Swapping side chains on a nanobody against acylphosphatase

The surface this nanobody covers on acylphosphatase from Burkholderia ambifaria spans one side of a helix and the neighbouring strands. It mixes acidic and basic side chains with aromatic and aliphatic ones. Every structure and binding outcome described here is computed rather than measured.

The target sequence is: MSRNELDERIETYYVRVRGVVQGVGFRHATVREAHALKLRGWVANLEDGSVEAMIQGPGAQIDRMLAWLRHGPPAARVTEVTFEERLIERRFDRFQQQ

The starting nanobody sequence is: QVQLVESGGGLVQPGGSLRLSCVASGFPLSGVPFRAMGWFRQAPGKEREGLSRISLGSDGATSYSDSVKGRFTISRDNAKNTVYLQMNSLKPEDTAVYYCARSLAGTRSWSQYRYWGQGTQVTVSS

Modelled complex:
Amino acid sequence: MSRNELDERIETYYVRVRGVVQGVGFRHATVREAHALKLRGWVANLEDGSVEAMIQGPGAQIDRMLAWLRHGPPAARVTEVTFEERLIERRFDRFQQQ
Amino acid sequence: QVQLVESGGGLVQPGGSLRLSCVASGFPLSGVPFRAMGWFRQAPGKEREGLSRISLGSDGATSYSDSVKGRFTISRDNAKNTVYLQMNSLKPEDTAVYYCARSLAGTRSWSQYRYWGQGTQVTVSS
């Protein structure tokens, strides 16, 4: 039995976070939170001032991450979190800031 | 591991009622504000259609398709980790395999359900 069979319930989401979310330690805090939740993927800044992320893992951990992203680190002011599932076959092996 | 098991289907006369149950395991039915449970059905030769959904957030908000609004009621029992579909005033055109499903996060679309039970047959015939 492959690890992929045990991971059939792995979900992948593209996430966009808007607000005062750049220059406030958001990406660093996102990496720390993802590591604590054992999620994989990446987080990056966009030129429009928002933060984007790809988060991958079990649904329960995804739910916790999405809840955390609504607040972010103390210096952030999150006004909107949008997310949608992505059907990708890639499995990330870590969570990195990009 | 997410698992959904439907039960309560069967043969019923037109005008009758049935109550379907969907027992969930591997996730809770409350405290999950970005997700929902839904009921769907598929009749032979037809596409699967969404019937009703219930939010897994604290308010338990529900919605219904026009084809069943007023006749069907979705509900949940969090202690039993079970979602129900109460079906009243059944018609022959309600004959189908009925499925419960759990949504992906952040969707209100009928197309964004990824975790499905095996289904239970409902037949409405005299």

Residues are numbered sequentially along each chain, without an antibody numbering scheme. The nanobody meets the target through its CDR1 and CDR3 loops. Each variant is made from, and compared with, the best design so far, called the working design.

How does the A105N variant fare against the target compared with the starting design? It is predicted to fare worse, and alanine stays. The binder's Ala105, in CDR3, rests against the target's Tyr13 and Phe83 and makes a backbone hydrogen bond to that tyrosine. The asparagine variant has no reliably modelled pose, so its contacts are unknown. A larger, polar amide probably sits poorly where a methyl group meets aromatic rings.

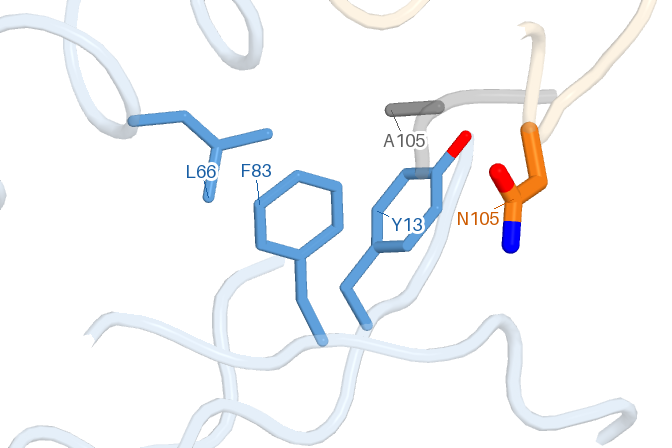
A105N is laid onto the earlier design's pose, with the old side chain in gray, the new one in orange and the target's Tyr13, Leu66 and Phe83 in blue. Only one of the repeated predictions is pictured each time, with dashes for its possible hydrogen bonds; the text counts only contacts that most of the models share.

Does R35Q weaken the interaction between the binder and the target? Yes, the predicted interaction weakens, so the swap is dropped. Arg35, in the binder's CDR1, forms salt bridges with the target's Glu11 and Asp63 and also lies against the latter. With glutamine, no dependable arrangement of the complex emerges. Glutamine can donate hydrogen bonds but is shorter and neutral, which suggests that polarity alone is too little for these acids.

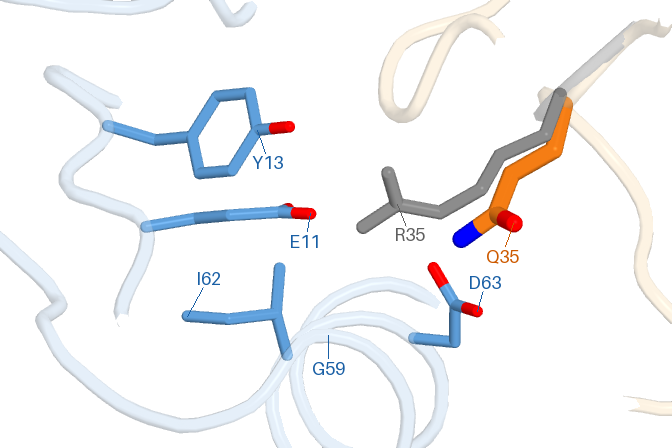
R35Q is laid onto the earlier pose, near target residues including Glu11 and Asp63.

Is the R35L variant a stronger or weaker binder than the working design? Weaker, by prediction, and arginine remains. Leucine cannot reproduce the salt bridges from the binder's Arg35 to the target's Glu11 and Asp63, and the variant's placement is uncertain. A hydrocarbon here would probably shield the carboxylates from water while offering them no partner.

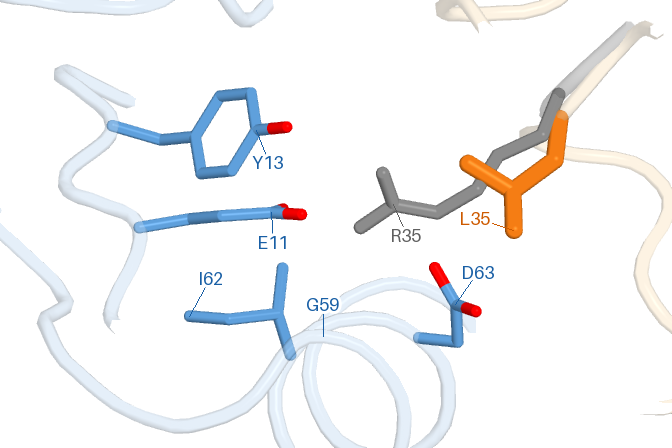
R35L is laid onto the earlier pose, with the target's Glu11, Ile62 and Asp63 among the residues drawn.

What should A105Y do to complex formation with the target? Complex formation is predicted to be disfavoured, and the working design stands. A tyrosine might seem a natural partner for the target's Tyr13 and Phe83, but the binder's Ala105 already touches both, and the variant yields no trustworthy pose. Taken with the asparagine result, this suggests that there is little room where the binder's backbone comes within hydrogen-bonding distance of the target.

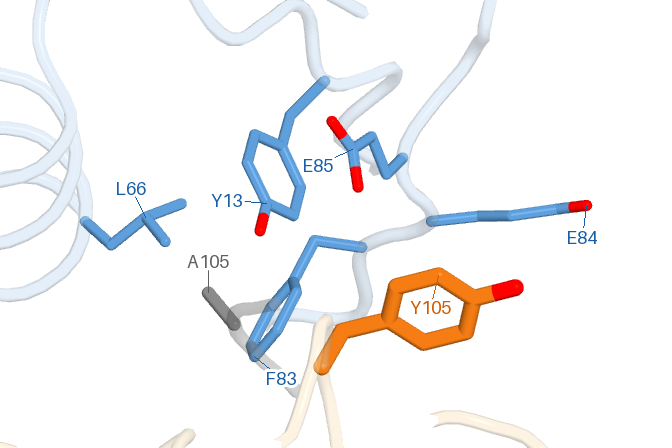
A105Y is shown with target residues including Tyr13, Leu66 and Phe83.

Is L104V a good or bad idea for binding? A bad one, as predicted binding drops, and leucine is retained. Leu104, in the binder's CDR3, leans on the target's Glu11 and Glu85, whose side chains offer some nonpolar surface below their charges. Valine is shorter and branches closer to the backbone, but without a reliable pose the cause of the loss remains open.

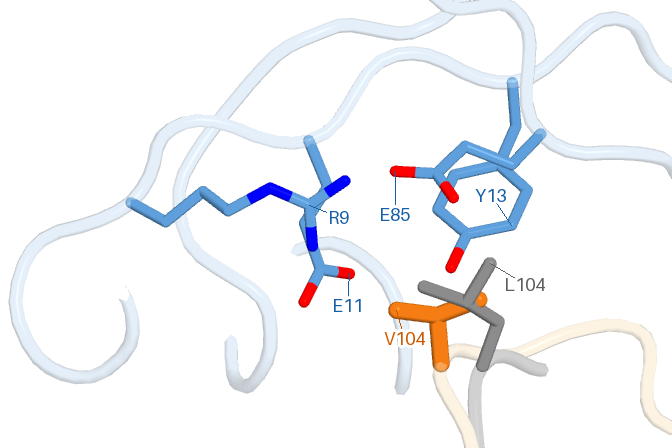
L104V is shown with the target's Arg9, Glu11, Tyr13 and Glu85.

How does the V32Y variant compare with the working design? It is predicted to fare better and becomes the new working design. The binder's Val32, in CDR1, only grazes the target's Asp63, whereas tyrosine settles against Ala60 on the target helix. The binder's Arg35 also gains a hydrogen bond to the backbone of the target's Gly59. A broad ring plausibly covers this stretch of small residues better than valine can.

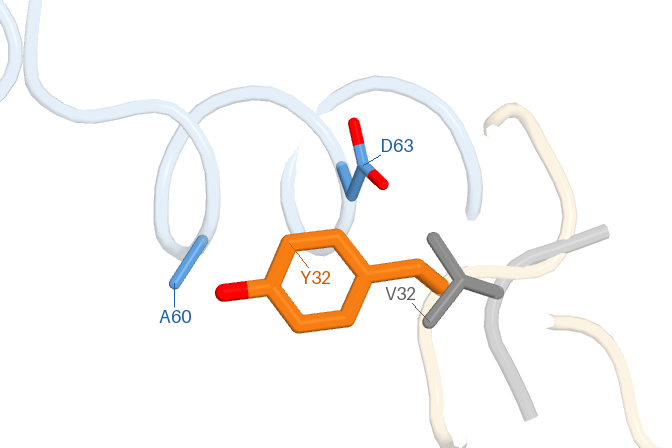
V32Y is shown beside the target's Ala60 and Asp63.

Does P33L+R102P+R114E weaken the interaction? Yes, the predicted weakening is large, and all three swaps are discarded. In the working design, the binder's Pro33 in CDR1 just brushes the target's Asp63, while its Arg102 and Arg114 in CDR3 form salt bridges with the target's Glu11 and Glu85, respectively. The variant cannot be placed with any certainty. Removing two positive charges and adding a negative one probably suits this acidic patch badly, and the proline changes may reshape both loops, but no single swap can be blamed.

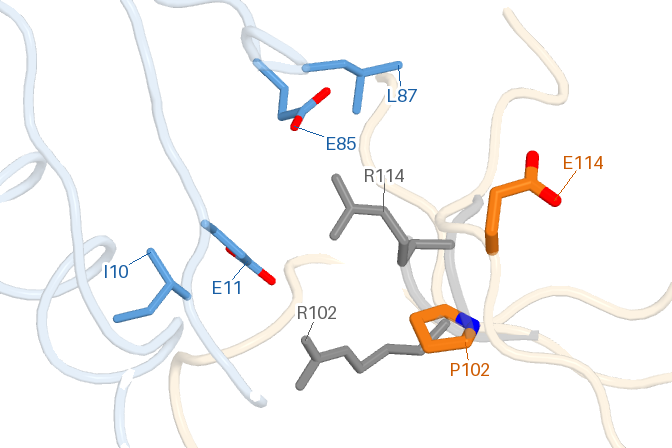
R114E and R102P are laid onto the earlier pose, near the target's Ile10, Glu11, Glu85 and Leu87.

Is the G31D variant a stronger or weaker binder than the working design? It is predicted to be far stronger, and the swap is carried forward. The binder's Gly31, in CDR1, has no consistent contact, and aspartate only skims the target's Ala60, Asp63 and Arg64. More happens next door: the binder's Tyr32 now lies on the target's Gly59, its Pro33 presses on the target's Asp63, and its Phe34 gains a backbone hydrogen bond to that same aspartate. The salt bridge from the binder's Arg102 to the target's Glu11 is lost. Replacing a flexible glycine may steady CDR1 in a shape that fits the helix.

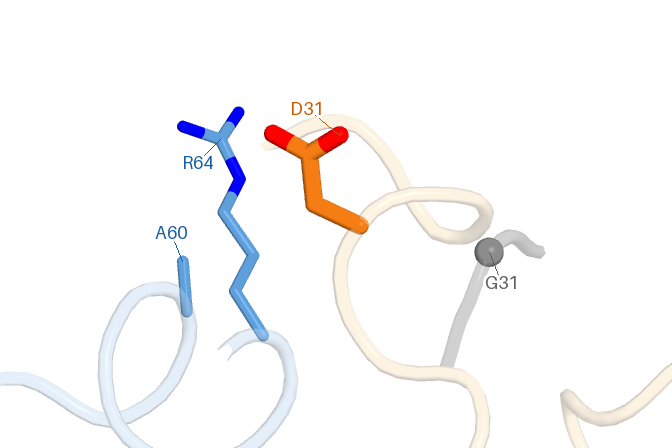
G31D is shown with the target's Ala60 and Arg64.

What effect should T107A have on complex formation? Complex formation is predicted to be favoured, so alanine joins the working design. Neither threonine nor alanine at this CDR3 position keeps in touch with the target, and the binder's Arg35 loses a packing contact with the target's Gly59. The contacts do not explain the gain.

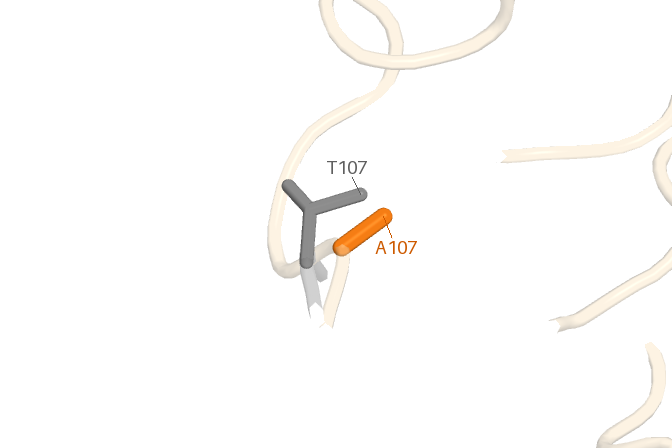
T107A is shown with no target residue close enough to be drawn.

Is Y115L a good or bad idea for binding? Neither, really: predicted binding holds steady, and the working design keeps tyrosine. The binder's Tyr115, in CDR3, lies against the target's Leu6 and Arg9, while leucine makes no lasting contact. Elsewhere, the target's Glu8 picks up a hydrogen bond from the binder's Tyr32 and a salt bridge from the binder's Arg102. These may offset the loss, or the original contacts may be worth little.

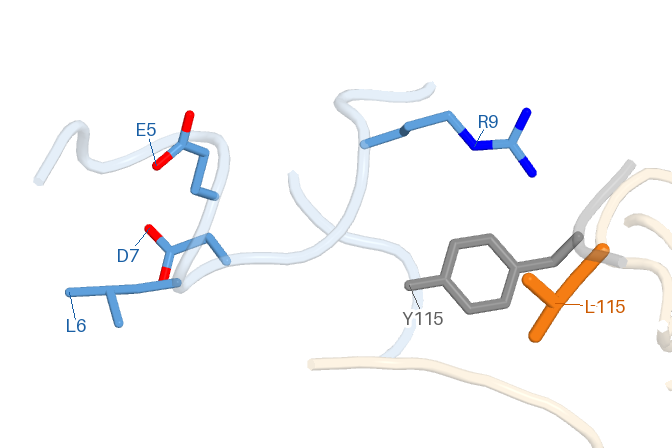
Y115L is shown with the target's Glu5, Leu6, Asp7 and Arg9.

How does the D31G variant fare against the working design? It is predicted to fare far worse, so aspartate stays. In the current model, the binder's Asp31 forms a salt bridge with the target's Arg64, whereas glycine has no stable contact. The binder also loses the packing of Tyr32 on the target's Gly59, along with the Pro33 contact and Phe34 backbone hydrogen bond to the target's Asp63. These same neighbouring contacts arrive with G31D, which supports the idea that position 31 organises the loop.

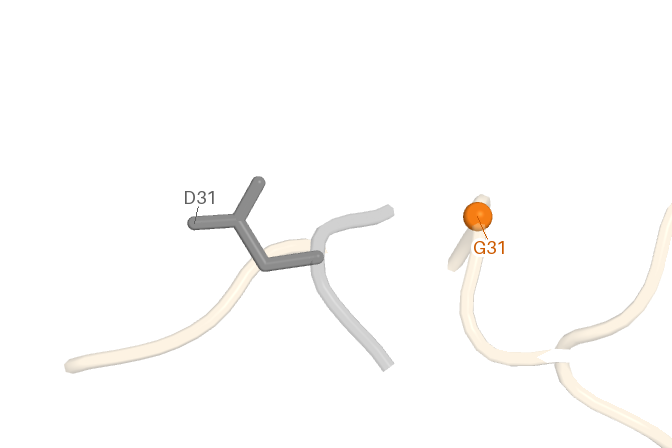
D31G is shown with the old binder laid onto the new pose and no target residue near enough to be drawn.

Does L104A+R108T+Y115F weaken the interaction? No, the predicted interaction tightens, and all three CDR3 swaps are carried forward. The binder's Ala104 rests on the target's Glu85, just as leucine does before the swap. Binder position 108 has no regular contact as either arginine or threonine, and phenylalanine at 115 gives up the tyrosine's contacts with the target's Leu6 and Arg9. No new contact accounts for the improvement, and the credit cannot be assigned to any one swap.

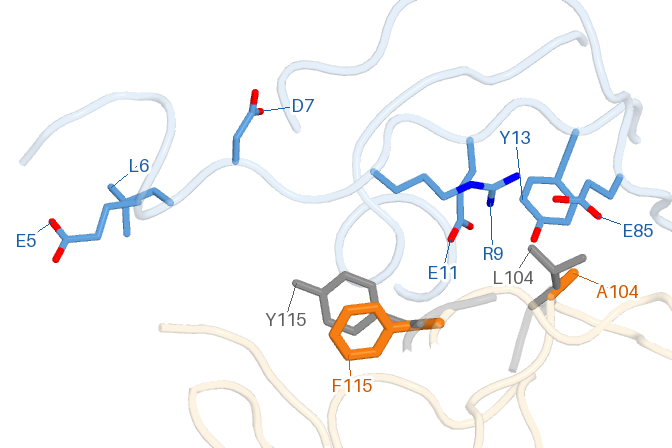
Y115F and L104A are shown with target residues including Leu6, Arg9, Glu11 and Glu85.

Is the G106V variant a stronger or weaker binder than the working design? Far weaker in the prediction, and glycine is kept. The binder's Gly106, in CDR3, makes only glancing contact with the target's Phe83. Valine engages that ring more fully, but the binder's Ala105 loses its own hold on it. The added bulk probably displaces the neighbour, or the loop may need a backbone shape that glycine adopts more easily.

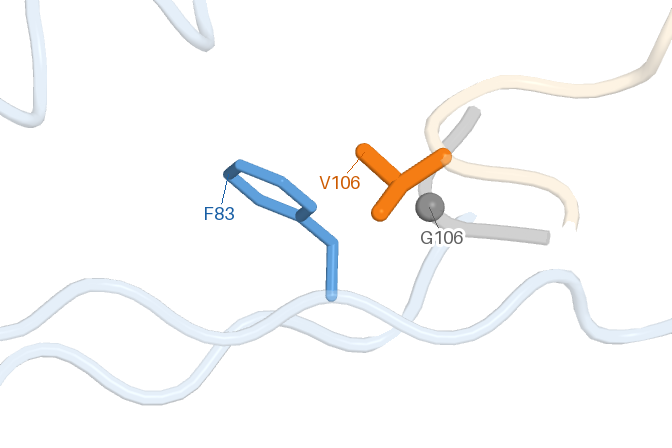
G106V is shown beside the target's Phe83.

What should D31Y do to complex formation? It is predicted to leave complex formation about unchanged, and aspartate remains. In this working design the binder's Asp31 lightly touches the target's Ala60 and Asp63, while tyrosine lies against the target's Leu6 and Ala60. Since a neutral ring does as well as a small acid, a salt bridge seems unnecessary. Both residues restrict the backbone more than glycine does, which may be what counts.

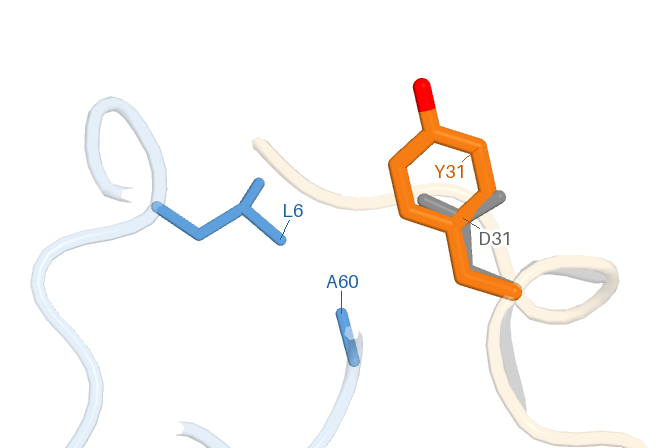
D31Y is shown with the target's Leu6 and Ala60.

Is R35T a good or bad idea for binding? A bad one: predicted binding falls steeply, and the swap is rejected. The binder's Arg35 pairs with the target's Glu11 and Asp63 and hydrogen bonds to the backbone of the target's Gly59. The threonine variant finds no convincing pose. Like glutamine and leucine, threonine lacks arginine's charge and reach, the likely reason that all three fall short.

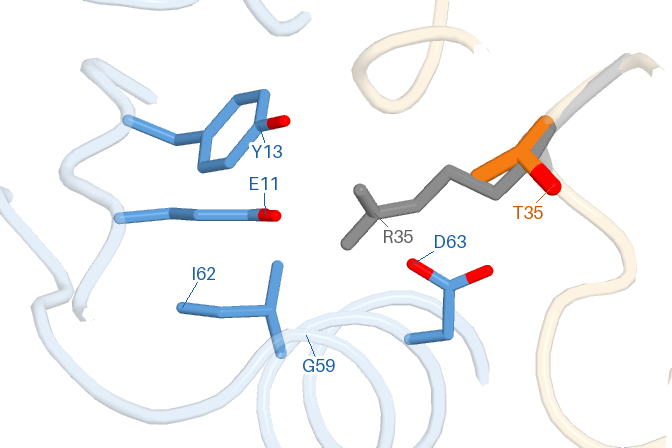
R35T is laid onto the earlier pose, near target residues including Glu11, Gly59 and Asp63.

How does the A104I variant fare compared with the working design? About equally, by prediction, so alanine stays. Both side chains at this binder position rest on the target's Glu85, and the extra bulk finds no new partner. Isoleucine branches near the backbone as valine does, so branching alone is an unlikely explanation for the L104V result, though that swap is made in a different working design.

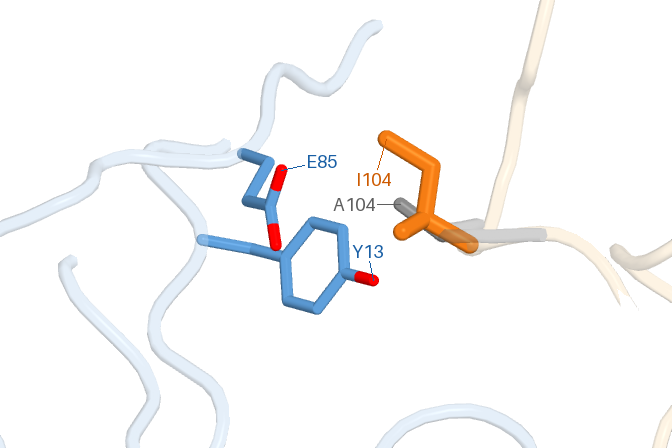
A104I is shown with the target's Tyr13 and Glu85.

Does Y32F weaken the interaction? No, the predicted interaction is essentially unaffected, and the working design keeps tyrosine. Either ring at binder position 32 covers the target's Gly59 and Ala60. The hydroxyl therefore appears dispensable, and the advantage over valine probably comes from the ring.

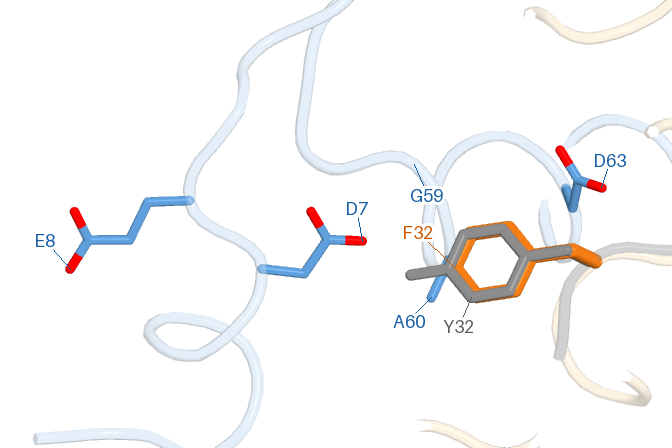
Y32F is shown with target residues including Gly59, Ala60 and Asp63.

The best design in the series carries G31D+V32Y+L104A+T107A+R108T+Y115F. It is predicted to bind far better than the starting nanobody, and its interface is modelled with confidence.

Its sequence is: QVQLVESGGGLVQPGGSLRLSCVASGFPLSDYPFRAMGWFRQAPGKEREGLSRISLGSDGATSYSDSVKGRFTISRDNAKNTVYLQMNSLKPEDTAVYYCARSAAGATSWSQYRFWGQGTQVTVSS

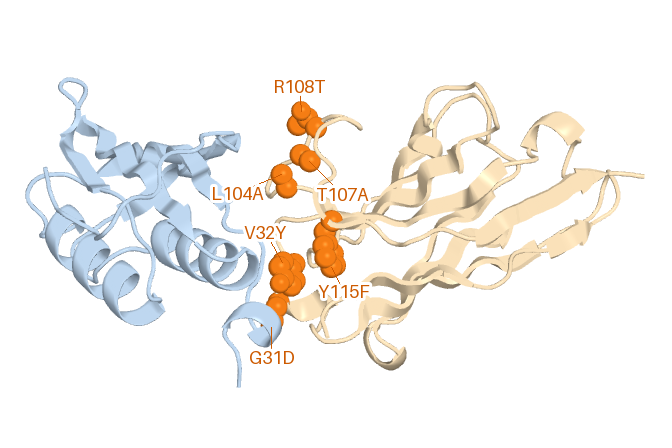
The whole final complex is shown with the target in pale blue, the binder in pale orange and the side chains that differ from the start as orange spheres.

Along the target helix, the predictions favour a closely fitted CDR1. They call for arginine at binder position 35, reaching the target's Glu11, Asp63 and Gly59 backbone, and an aromatic ring at 32, covering the target's Gly59 and Ala60. Binder position 31 does about equally well with aspartate or tyrosine. The binder's Pro33 meets the target's Asp63, and its Phe34 lies across the target's Asp63, Leu66, Ala67, Arg70 and Phe83, although no variant isolates the contribution of either.

Along the strands, the predictions favour small CDR3 residues, with alanine at 105 against the target's Tyr13 and Phe83 and glycine beside it at 106. Binder position 104 accepts alanine or isoleucine against the target's Glu85. The binder's Arg114 pairs with that glutamate and rests on the target's Leu87, so a positive charge seems suitable there, though it is changed only in combination. Alanine is preferred to threonine at binder position 107 for reasons the contacts do not reveal, and position 115 appears not to need a target contact.

The predictions argue against a shorter, neutral residue at binder position 35, glycine at 31, added bulk at 105 or 106, valine in place of leucine at 104, and the combination P33L+R102P+R114E. Overall, they favour a binder that brings positive charge to the target's acids and whose side chains let their neighbours stay close to the surface.